A nanobody on a winged helix-turn-helix regulator

The most distinctive residue of this site is a lysine, a single positive charge beside a tryptophan and a largely nonpolar helix. The target is a winged helix-turn-helix transcriptional regulator from Nitrososphaera, possibly one domain of a longer protein; the binder is a nanobody. All structures and outcomes here are computed by a structure prediction model, and no binding has been measured.

Target sequence: MKRDRRNFYPSLRVISKILRILLENPTITRTDLCQKAGLNYSRFLNHLDWLGQKGIIELKLDSCRVVVTLTKNGREFTMMLNQNNIR

Starting nanobody: QVQLQESGGGLVQAGGSLRLSCAASRSISNVFMMNWYRQPPGMQRELVATITSDGNTNYADSVKGRFTISRDRARNTVYLQMNSLKPEDTGVYYCNAEAINRPEYYIYSYWGQGTQVTVSS

Backbone model:
Amino acid sequence: MKRDRRNFYPSLRVISKILRILLENPTITRTDLCQKAGLNYSRFLNHLDWLGQKGIIELKLDSCRVVVTLTKNGREFTMMLNQNNIR
Amino acid sequence: QVQLQESGGGLVQAGGSLRLSCAASRSISNVFMMNWYRQPPGMQRELVATITSDGNTNYADSVKGRFTISRDRARNTVYLQMNSLKPEDTGVYYCNAEAINRPEYYIYSYWGQGTQVTVSS
Repeated sequence: MKRDRRNFYPSLRVISKILRILLENPTITRTDLCQKAGLNYSRFLNHLDWLGQKGIIELKLDSCRVVVTLTKNGREFTMMLNQNNIR
Repeated sequence: QVQLQESGGGLVQAGGSLRLSCAASRSISNVFMMNWYRQPPGMQRELVATITSDGNTNYADSVKGRFTISRDRARNTVYLQMNSLKPEDTGVYYCNAEAINRPEYYIYSYWGQGTQVTVSS
């Protein structure tokens, strides 16, 4: 499975941090999101890829730039995490 | 160690129905999300349906109204009911479960081997 990424295990704490930033910043670039999250870029990209594969985030064109946004599914997922007090 | 096993795939005429099942070889603790993905011939794998531990379901636009994901907690099994099948639904269907490892809060992914679905016109 997972040949090339069999050792990557997303951190739920990192996931929650990224999602909180996206709730507060609906139109944010990948670079700005990484910066606000305070993550190593490689680790950030791996988490972002996981979020995309689960349909939690997507890329959108906003005012002639490409930004990371929460999907409807992503907002519901974020609410589930918040209700379970996961940080 | 833990393996997911899909079943219920096969050949079906357009307009027909199939029900896919996915069972774990043993109980998986702290599963918060179960998913179905599919990989059409020559294309990348795509998310089809999601069910979260709180019961919320979500679907790809291409399958809304035709596919239903459900879970049998007593049998620890997840299902994908596929109605009104079209040739473009052809592909390998994969079951996926995402579980939390406590206390470190890492997410562990479990995948099945896949089951072939072929929809003829």

The lysine is the target's Lys54. In the starting model, the binder's Glu98 forms a salt bridge with it, Asn96 and Tyr37 hydrogen-bond to it, and Leu47 lies against it. To one side, the binder's CDR1 and CDR2 cover Phe77 and Met80 on a target helix. To the other, CDR3 runs along the target's Tyr9 to Arg13, where the backbones of Tyr105 and Ile107 pair with those of Leu12 and Pro10. The starting design is the first reference; each candidate below is built on the reference of its moment.

1. The first candidate carries one edit, leucine in place of Met33. This CDR1 methionine rests on the target's Phe77. Predicted affinity for the edit: severely compromised, so the reference stands. Leu33 still meets Phe77, and the only recorded loss is a hydrogen bond between the binder's Asn58 and the target's Glu76. That seems too little to explain so large a drop.

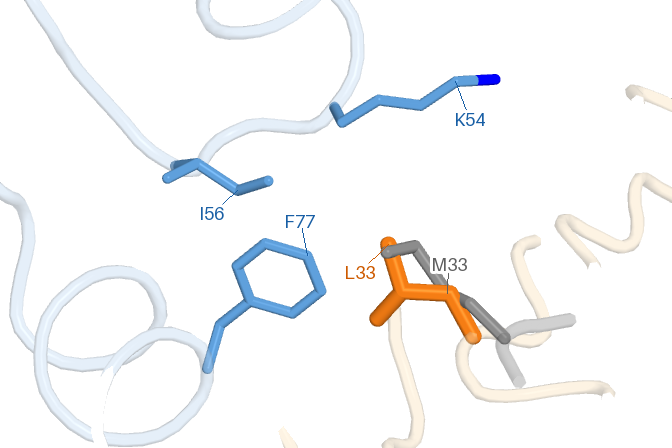
Leucine (orange) in place of Met33 (gray), with the target's Lys54, Ile56 and Phe77 in blue. Here and below, any dashes link polar atoms that lie close in one sampled model; a bond that most other predictions lack is treated as absent in the text.

2. The second candidate combines leucine in place of Phe32, arginine in place of Asn58, lysine in place of Glu104 and arginine in place of Tyr105. Phe32 covers Phe77 and Met80; Asn58 touches Asn73 and hydrogen-bonds to Glu76; the backbone of Glu104 hydrogen-bonds to Arg13; Tyr105 pairs with the backbone of Leu12 and lies over Leu12 and Arg13. This variant is expected to lose affinity for the target, and the reference is kept. Leu32 holds its contacts and adds Leu81, and Arg58 gains a salt bridge with Glu76. Lys104, however, has no steady contact, and Arg105 turns to Arg87. New positive charges near the target's arginines may be unfavorable, though the four edits cannot be separated.

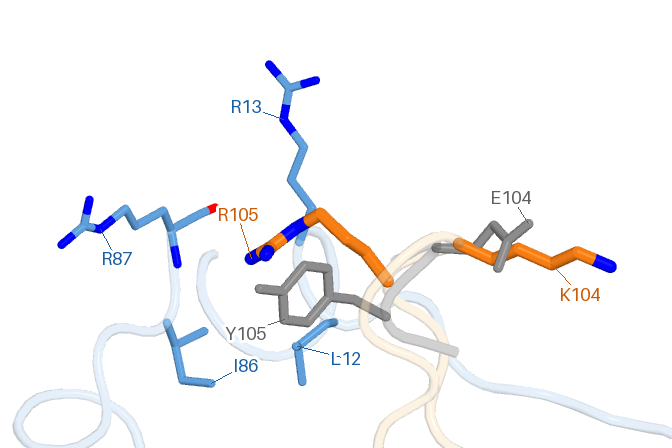
Lysine in place of Glu104 and arginine in place of Tyr105, near the target's Leu12, Arg13, Ile86 and Arg87.

3. The third candidate places glutamate at Asn35, phenylalanine at Tyr105 and histidine at Tyr106. Asn35 only grazes Lys54, Tyr105 has the contacts just described, and Tyr106 lies against Tyr9 and Ser11. Set against the reference, predicted binding gives the advantage to the reference, which remains. Glu35 forms a salt bridge with Lys54, while Phe105 and His106 reproduce the old contacts. Lys54 already has an acidic partner in Glu98, so a second may add little; the contacts do not explain the loss itself.

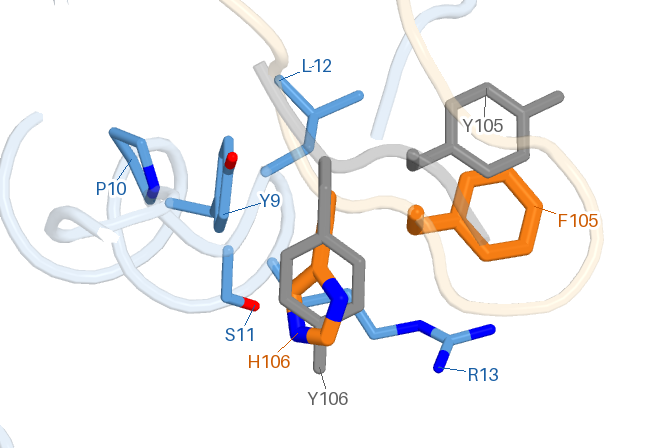
Phenylalanine in place of Tyr105 and histidine in place of Tyr106, with the target's Tyr9, Pro10, Ser11, Leu12 and Arg13.

4. The fourth candidate joins leucine in place of Met33, aspartate in place of Glu98, glycine in place of Tyr105 and histidine in place of Tyr108. Besides its salt bridge, Glu98 touches Trp50 and Lys54; Tyr108 lies on Tyr9. The model says this set weakens the interface, and the reference is unchanged. Asp98 keeps the salt bridge but not the wider contact, Gly105 keeps only the backbone pairing with Leu12, and His108 scarcely reaches Tyr9. The smaller side chains probably cover less of the target, but no single edit can be blamed.

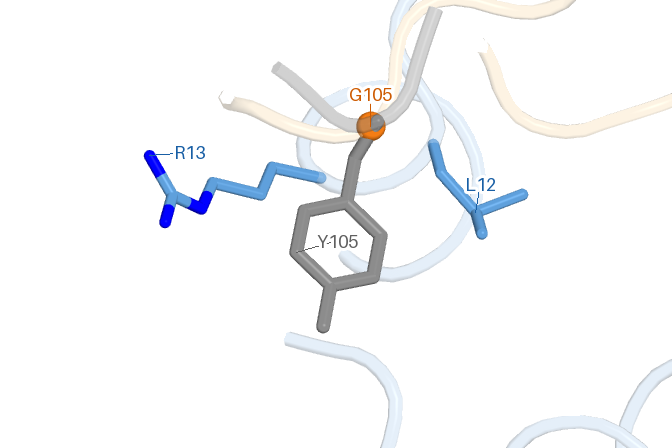
Glycine in place of Tyr105, with the target's Leu12 and Arg13.

5. The fifth candidate has isoleucine in place of Thr52, phenylalanine in place of Tyr106 and tyrosine in place of Ile107. Thr52 touches Met80 and Tyr106 covers Tyr9 and Ser11. Ile107 pairs with the backbone of Pro10 and sits against Pro10, Leu12 and Trp50. With these edits, the binder plausibly binds the target much worse, by the model's estimate, and the reference holds. The model finds no dependable placement for the complex, so new contacts cannot be read. Tyrosine may be too bulky for the place of Ile107.

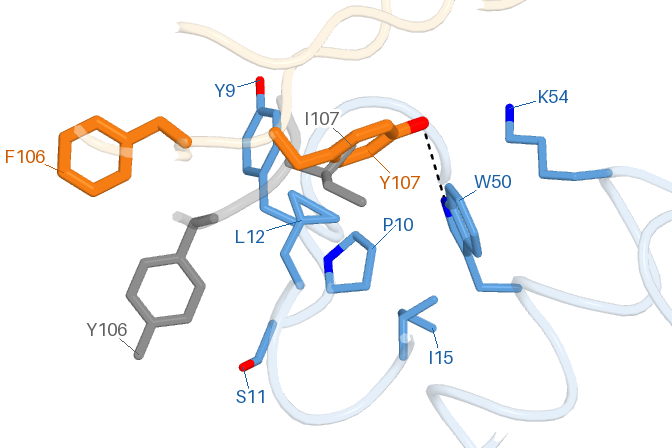
Tyrosine in place of Ile107 and phenylalanine in place of Tyr106, with the target's Tyr9, Pro10, Ser11, Leu12, Ile15, Trp50 and Lys54.

6. The sixth candidate brings together asparagine in place of Asp54, aspartate in place of Glu98, leucine in place of Tyr106 and histidine in place of Tyr108. Asp54 touches Met80; the others have the roles already given. Predicted affinity for the combination: improved, and it becomes the reference. Asn54, Leu106 and His108 keep their predecessors' contacts, and Asp98 keeps the salt bridge. Removing a charge that faces the nonpolar Met80 may help, but the credit belongs to the four edits jointly.

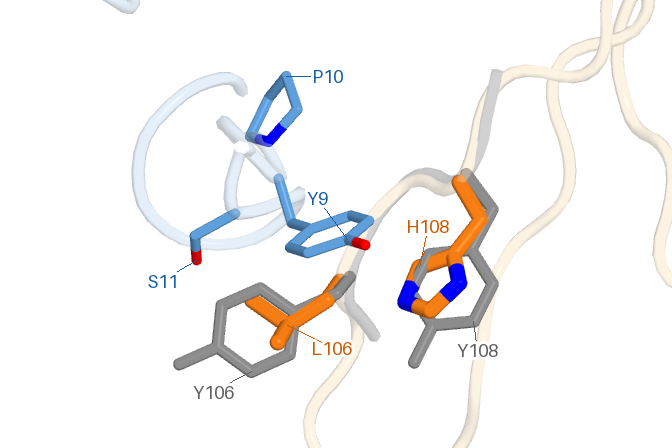
Leucine in place of Tyr106 and histidine in place of Tyr108, with the target's Tyr9, Pro10 and Ser11.

7. The seventh candidate tests tyrosine in place of Phe32, which in the current reference rests on Phe77. The variant is predicted to lose much of its affinity for the target, and the reference stays. Tyr32 moves to Met80 and Leu81 and gives up Phe77. The added hydroxyl is probably unwelcome on so nonpolar a surface.

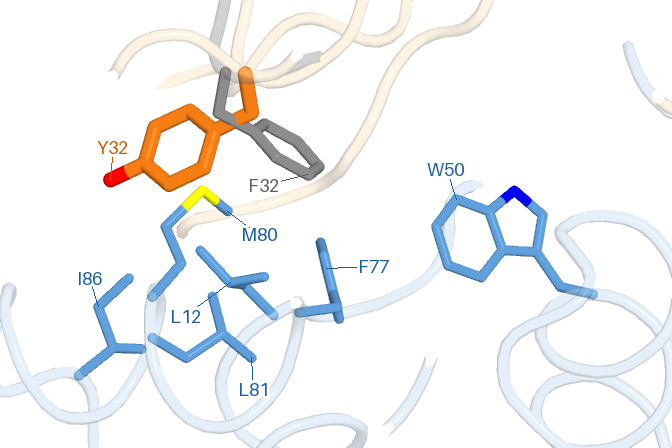
Tyrosine in place of Phe32, with the target's Leu12, Trp50, Phe77, Met80, Leu81 and Ile86.

8. The eighth candidate puts proline in place of the same Phe32. In modelled binding, the advantage lies heavily with the reference, which is retained. Pro32 touches Met80 but not Phe77, and Thr52 loses Met80, while Asp98 gains contact with Trp50. Proline is smaller and not aromatic, so it likely replaces little of the lost surface.

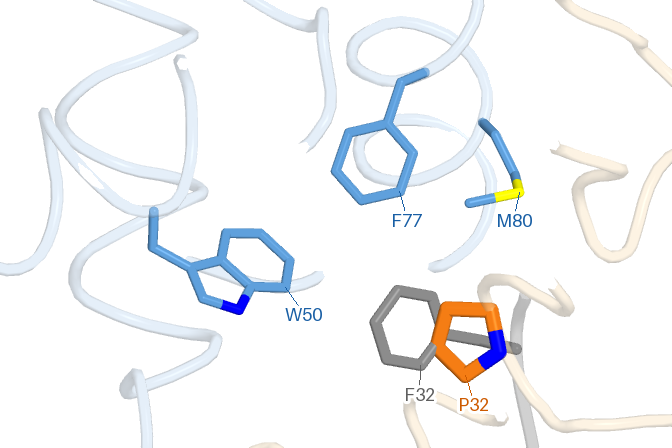
Proline in place of Phe32, with the target's Trp50, Phe77 and Met80.

9. The ninth candidate has glycine in place of Tyr105, alone this time. The tyrosine pairs with the backbone of Leu12 and covers Leu12 and Arg13. The model says the edit strengthens the interface, and the variant becomes the reference. The backbone pairing survives and the side-chain contacts vanish. Since this edit stands alone, the gain is its own; the large side chain was apparently dispensable.

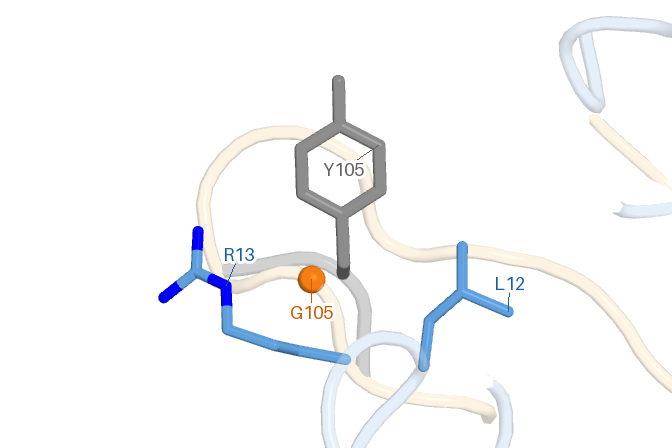
Glycine in place of Tyr105, with the target's Leu12 and Arg13.

10. The tenth candidate sets methionine at Phe32, arginine at Asn35 and glycine at Asn54. Phe32 covers Phe77 and Met80, Asn35 grazes Lys54, and Asn54 touches Met80. With these in place, the binder plausibly binds the target far worse, the model suggests, and the reference is kept. Met32 meets Met80, Leu81 and Asn84 but not Phe77, and Gly54 touches nothing steadily. Arg35 brings a like charge close to Lys54, a probable source of repulsion, though its share is not isolated.

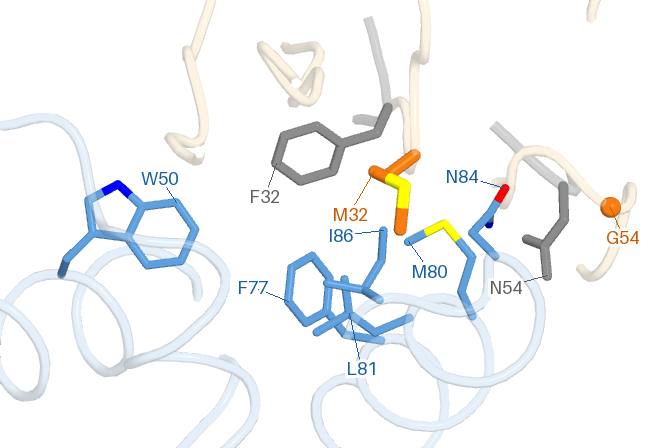
Methionine in place of Phe32 and glycine in place of Asn54, with the target's Trp50, Phe77, Met80, Leu81, Asn84 and Ile86.

11. The eleventh candidate has aspartate in place of Asn30, tyrosine in place of Asp98, lysine in place of Gly105 and phenylalanine in place of His108. Asn30 has no steady contact, Asp98 pairs with Lys54, Gly105 bonds through its backbone to Leu12, and His108 lies on Tyr9. Predicted affinity is compromised, and the reference remains. Lys105 and Phe108 keep the old contacts, but Tyr98 covers Trp50, Lys54 and Phe77 without a salt bridge. The whole pose shifts, and Tyr37 loses its bond to the backbone of Gln53. Loss of the charge opposite Lys54 is a likely contributor.

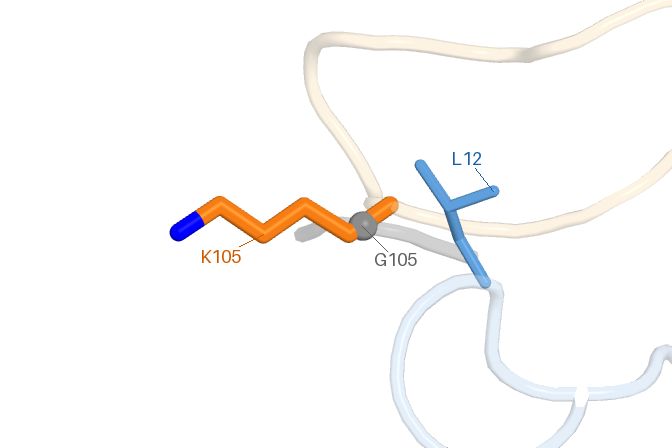
Lysine in place of Gly105, with the target's Leu12.

12. The twelfth candidate makes one small edit, glycine in place of Ser53, a CDR2 residue that just brushes Met80. The variant is expected to lose affinity for the target, and the reference stands. Gly53 makes no steady contact. So slight a change explains little; glycine's extra flexibility may also matter.

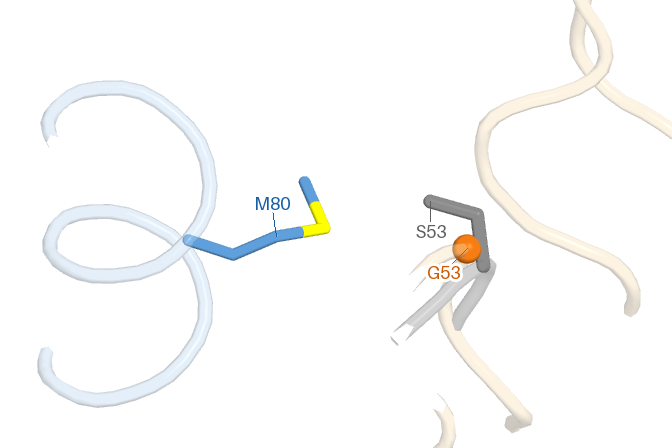
Glycine in place of Ser53, with the target's Met80.

13. The thirteenth candidate combines serine in place of Asn30, valine in place of Leu106 and threonine in place of Ile107. Asn30 is idle, Leu106 covers Tyr9 and Ser11, and Ile107 pairs with Pro10 and sits against Pro10 and Trp50. The predicted comparison strongly favors the reference, which is retained. The modelled complex is too uncertain to yield contacts. Threonine is more polar than isoleucine and may suit this nonpolar spot poorly.

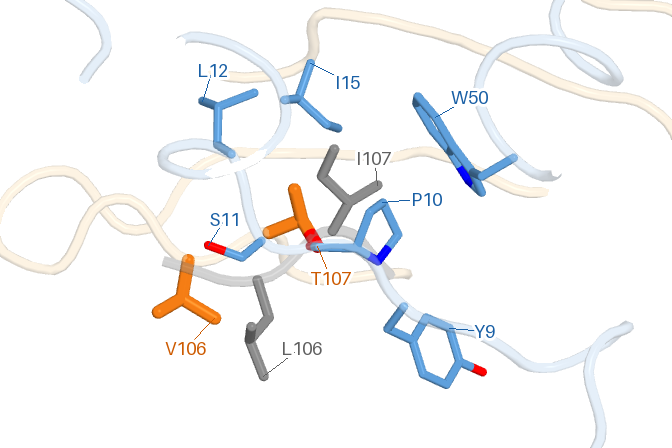
Threonine in place of Ile107 and valine in place of Leu106, with the target's Tyr9, Pro10, Ser11, Leu12, Ile15 and Trp50.

14. The fourteenth candidate carries tyrosine in place of Thr57, histidine in place of Asn58, leucine in place of Asp98 and tyrosine in place of Ile107. Thr57 grazes Glu76, Asn58 hydrogen-bonds to Asn73 and Glu76, and Asp98 and Ile107 hold Lys54 and Pro10 as before. The model says the set greatly weakens the interface, and the reference is unchanged. Again no trustworthy pose emerges. Leucine cannot offer Lys54 an opposite charge, which may be part of the cost.

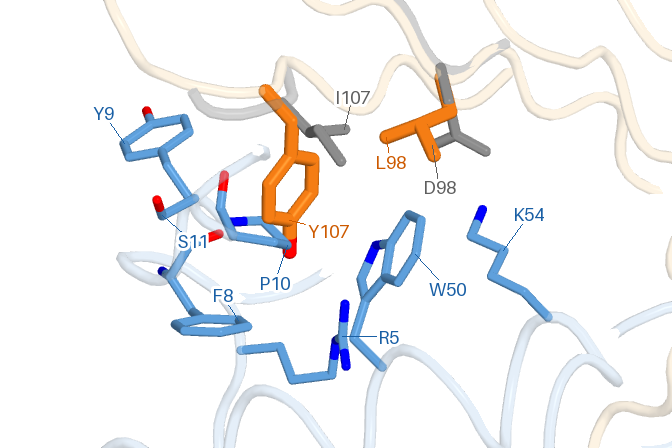
Tyrosine in place of Ile107 and leucine in place of Asp98, laid onto the earlier design's pose, with the target's Arg5, Phe8, Tyr9, Pro10, Ser11, Trp50 and Lys54.

15. The fifteenth candidate has leucine in place of Phe32, leucine in place of Thr52 and glutamate in place of Pro103. Phe32 covers Phe77 and Met80, Thr52 touches Met80, and Pro103 has no steady contact. With these edits, the binder plausibly binds the target better, in the model's view, and this becomes the reference. Leu32 keeps both contacts, Leu52 reaches Glu76 and Phe77, and Met33 gains Trp50. Two nonpolar leucines probably suit Phe77, though the edits are not separated; Glu103 touches nothing steadily.

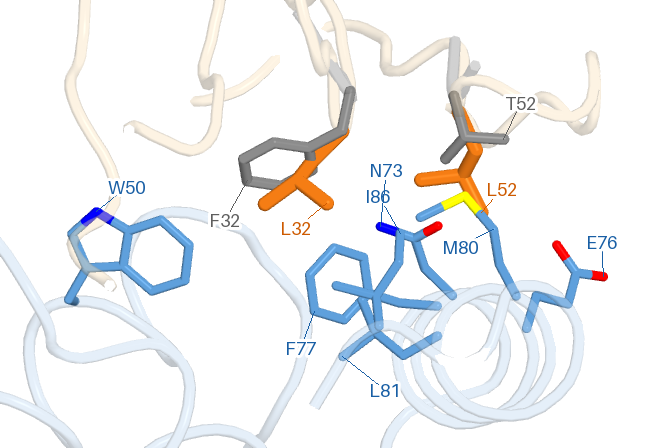
Leucine in place of Phe32 and leucine in place of Thr52, with the target's Trp50, Asn73, Glu76, Phe77, Met80, Leu81 and Ile86.

16. The sixteenth candidate joins leucine in place of Ile28, leucine in place of Met33, arginine in place of Asn56 and tyrosine in place of His108. Ile28 is idle, Met33 touches Trp50, Lys54 and Phe77, Asn56 grazes Glu76, and His108 lies on Tyr9. Predicted affinity is about unaltered, and the reference stays. Leu33 gives up Trp50, Arg56 gains a salt bridge with Glu76, and Tyr108 still covers Tyr9. Gain and loss may offset each other.

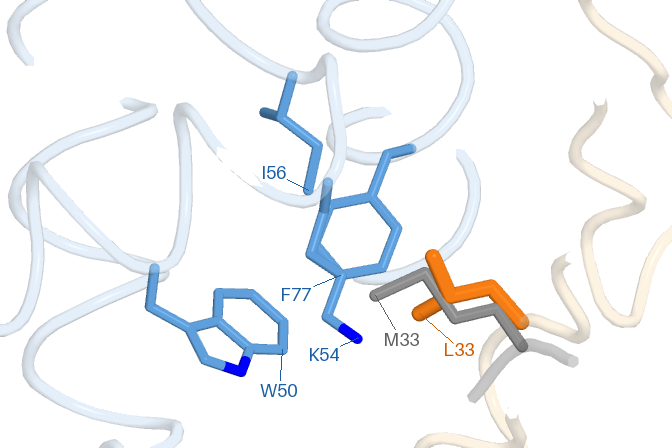
Leucine in place of Met33, with the target's Trp50, Lys54, Ile56 and Phe77.

The best design overall is therefore the fifteenth candidate, predicted to be far better than the starting nanobody. It carries Leu32, Leu52, Asn54, Asp98, Glu103, Gly105, Leu106 and His108.

Final nanobody: QVQLQESGGGLVQAGGSLRLSCAASRSISNVLMMNWYRQPPGMQRELVATILSNGNTNYADSVKGRFTISRDRARNTVYLQMNSLKPEDTGVYYCNADAINREEGLIHSYWGQGTQVTVSS

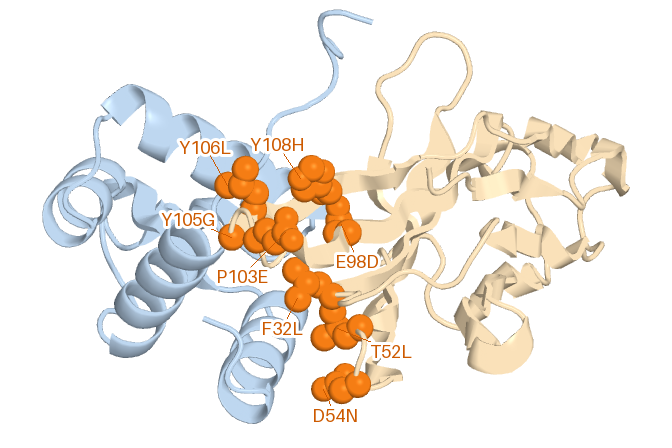
The whole final complex, target in pale blue and binder in pale orange, with side chains that differ from the start shown as orange spheres.

What the predictions favor is a nonpolar cover for the helix, an acid for the lysine and a closely kept CDR3 backbone. At position 32, the side chain should be nonpolar and stay on Phe77: phenylalanine serves, and leucine does in the right company, while tyrosine and proline each cost much alone. Leucine at 52 appears in the best design, but isoleucine there fell within a failed set. Position 54 does well with asparagine, and glycine at 53 is best avoided. Methionine is the safer choice at 33, since leucine alone cost the starting design dearly, though it was tolerated later among other edits.

Lys54 asks for an acid at 98. Aspartate serves in the best design, whereas the sets with tyrosine or leucine there did worse. Position 35 gained nothing from either charge, always in mixed sets.

Along Tyr9 to Leu12, position 107 looks best left as isoleucine: every set that changed it fared far worse, though never alone. Position 105 needs its backbone more than a side chain, and glycine is the clearest single gain. Leucine is favored at 106, within a set, and 108 seems tolerant, with histidine and tyrosine both usable against Tyr9.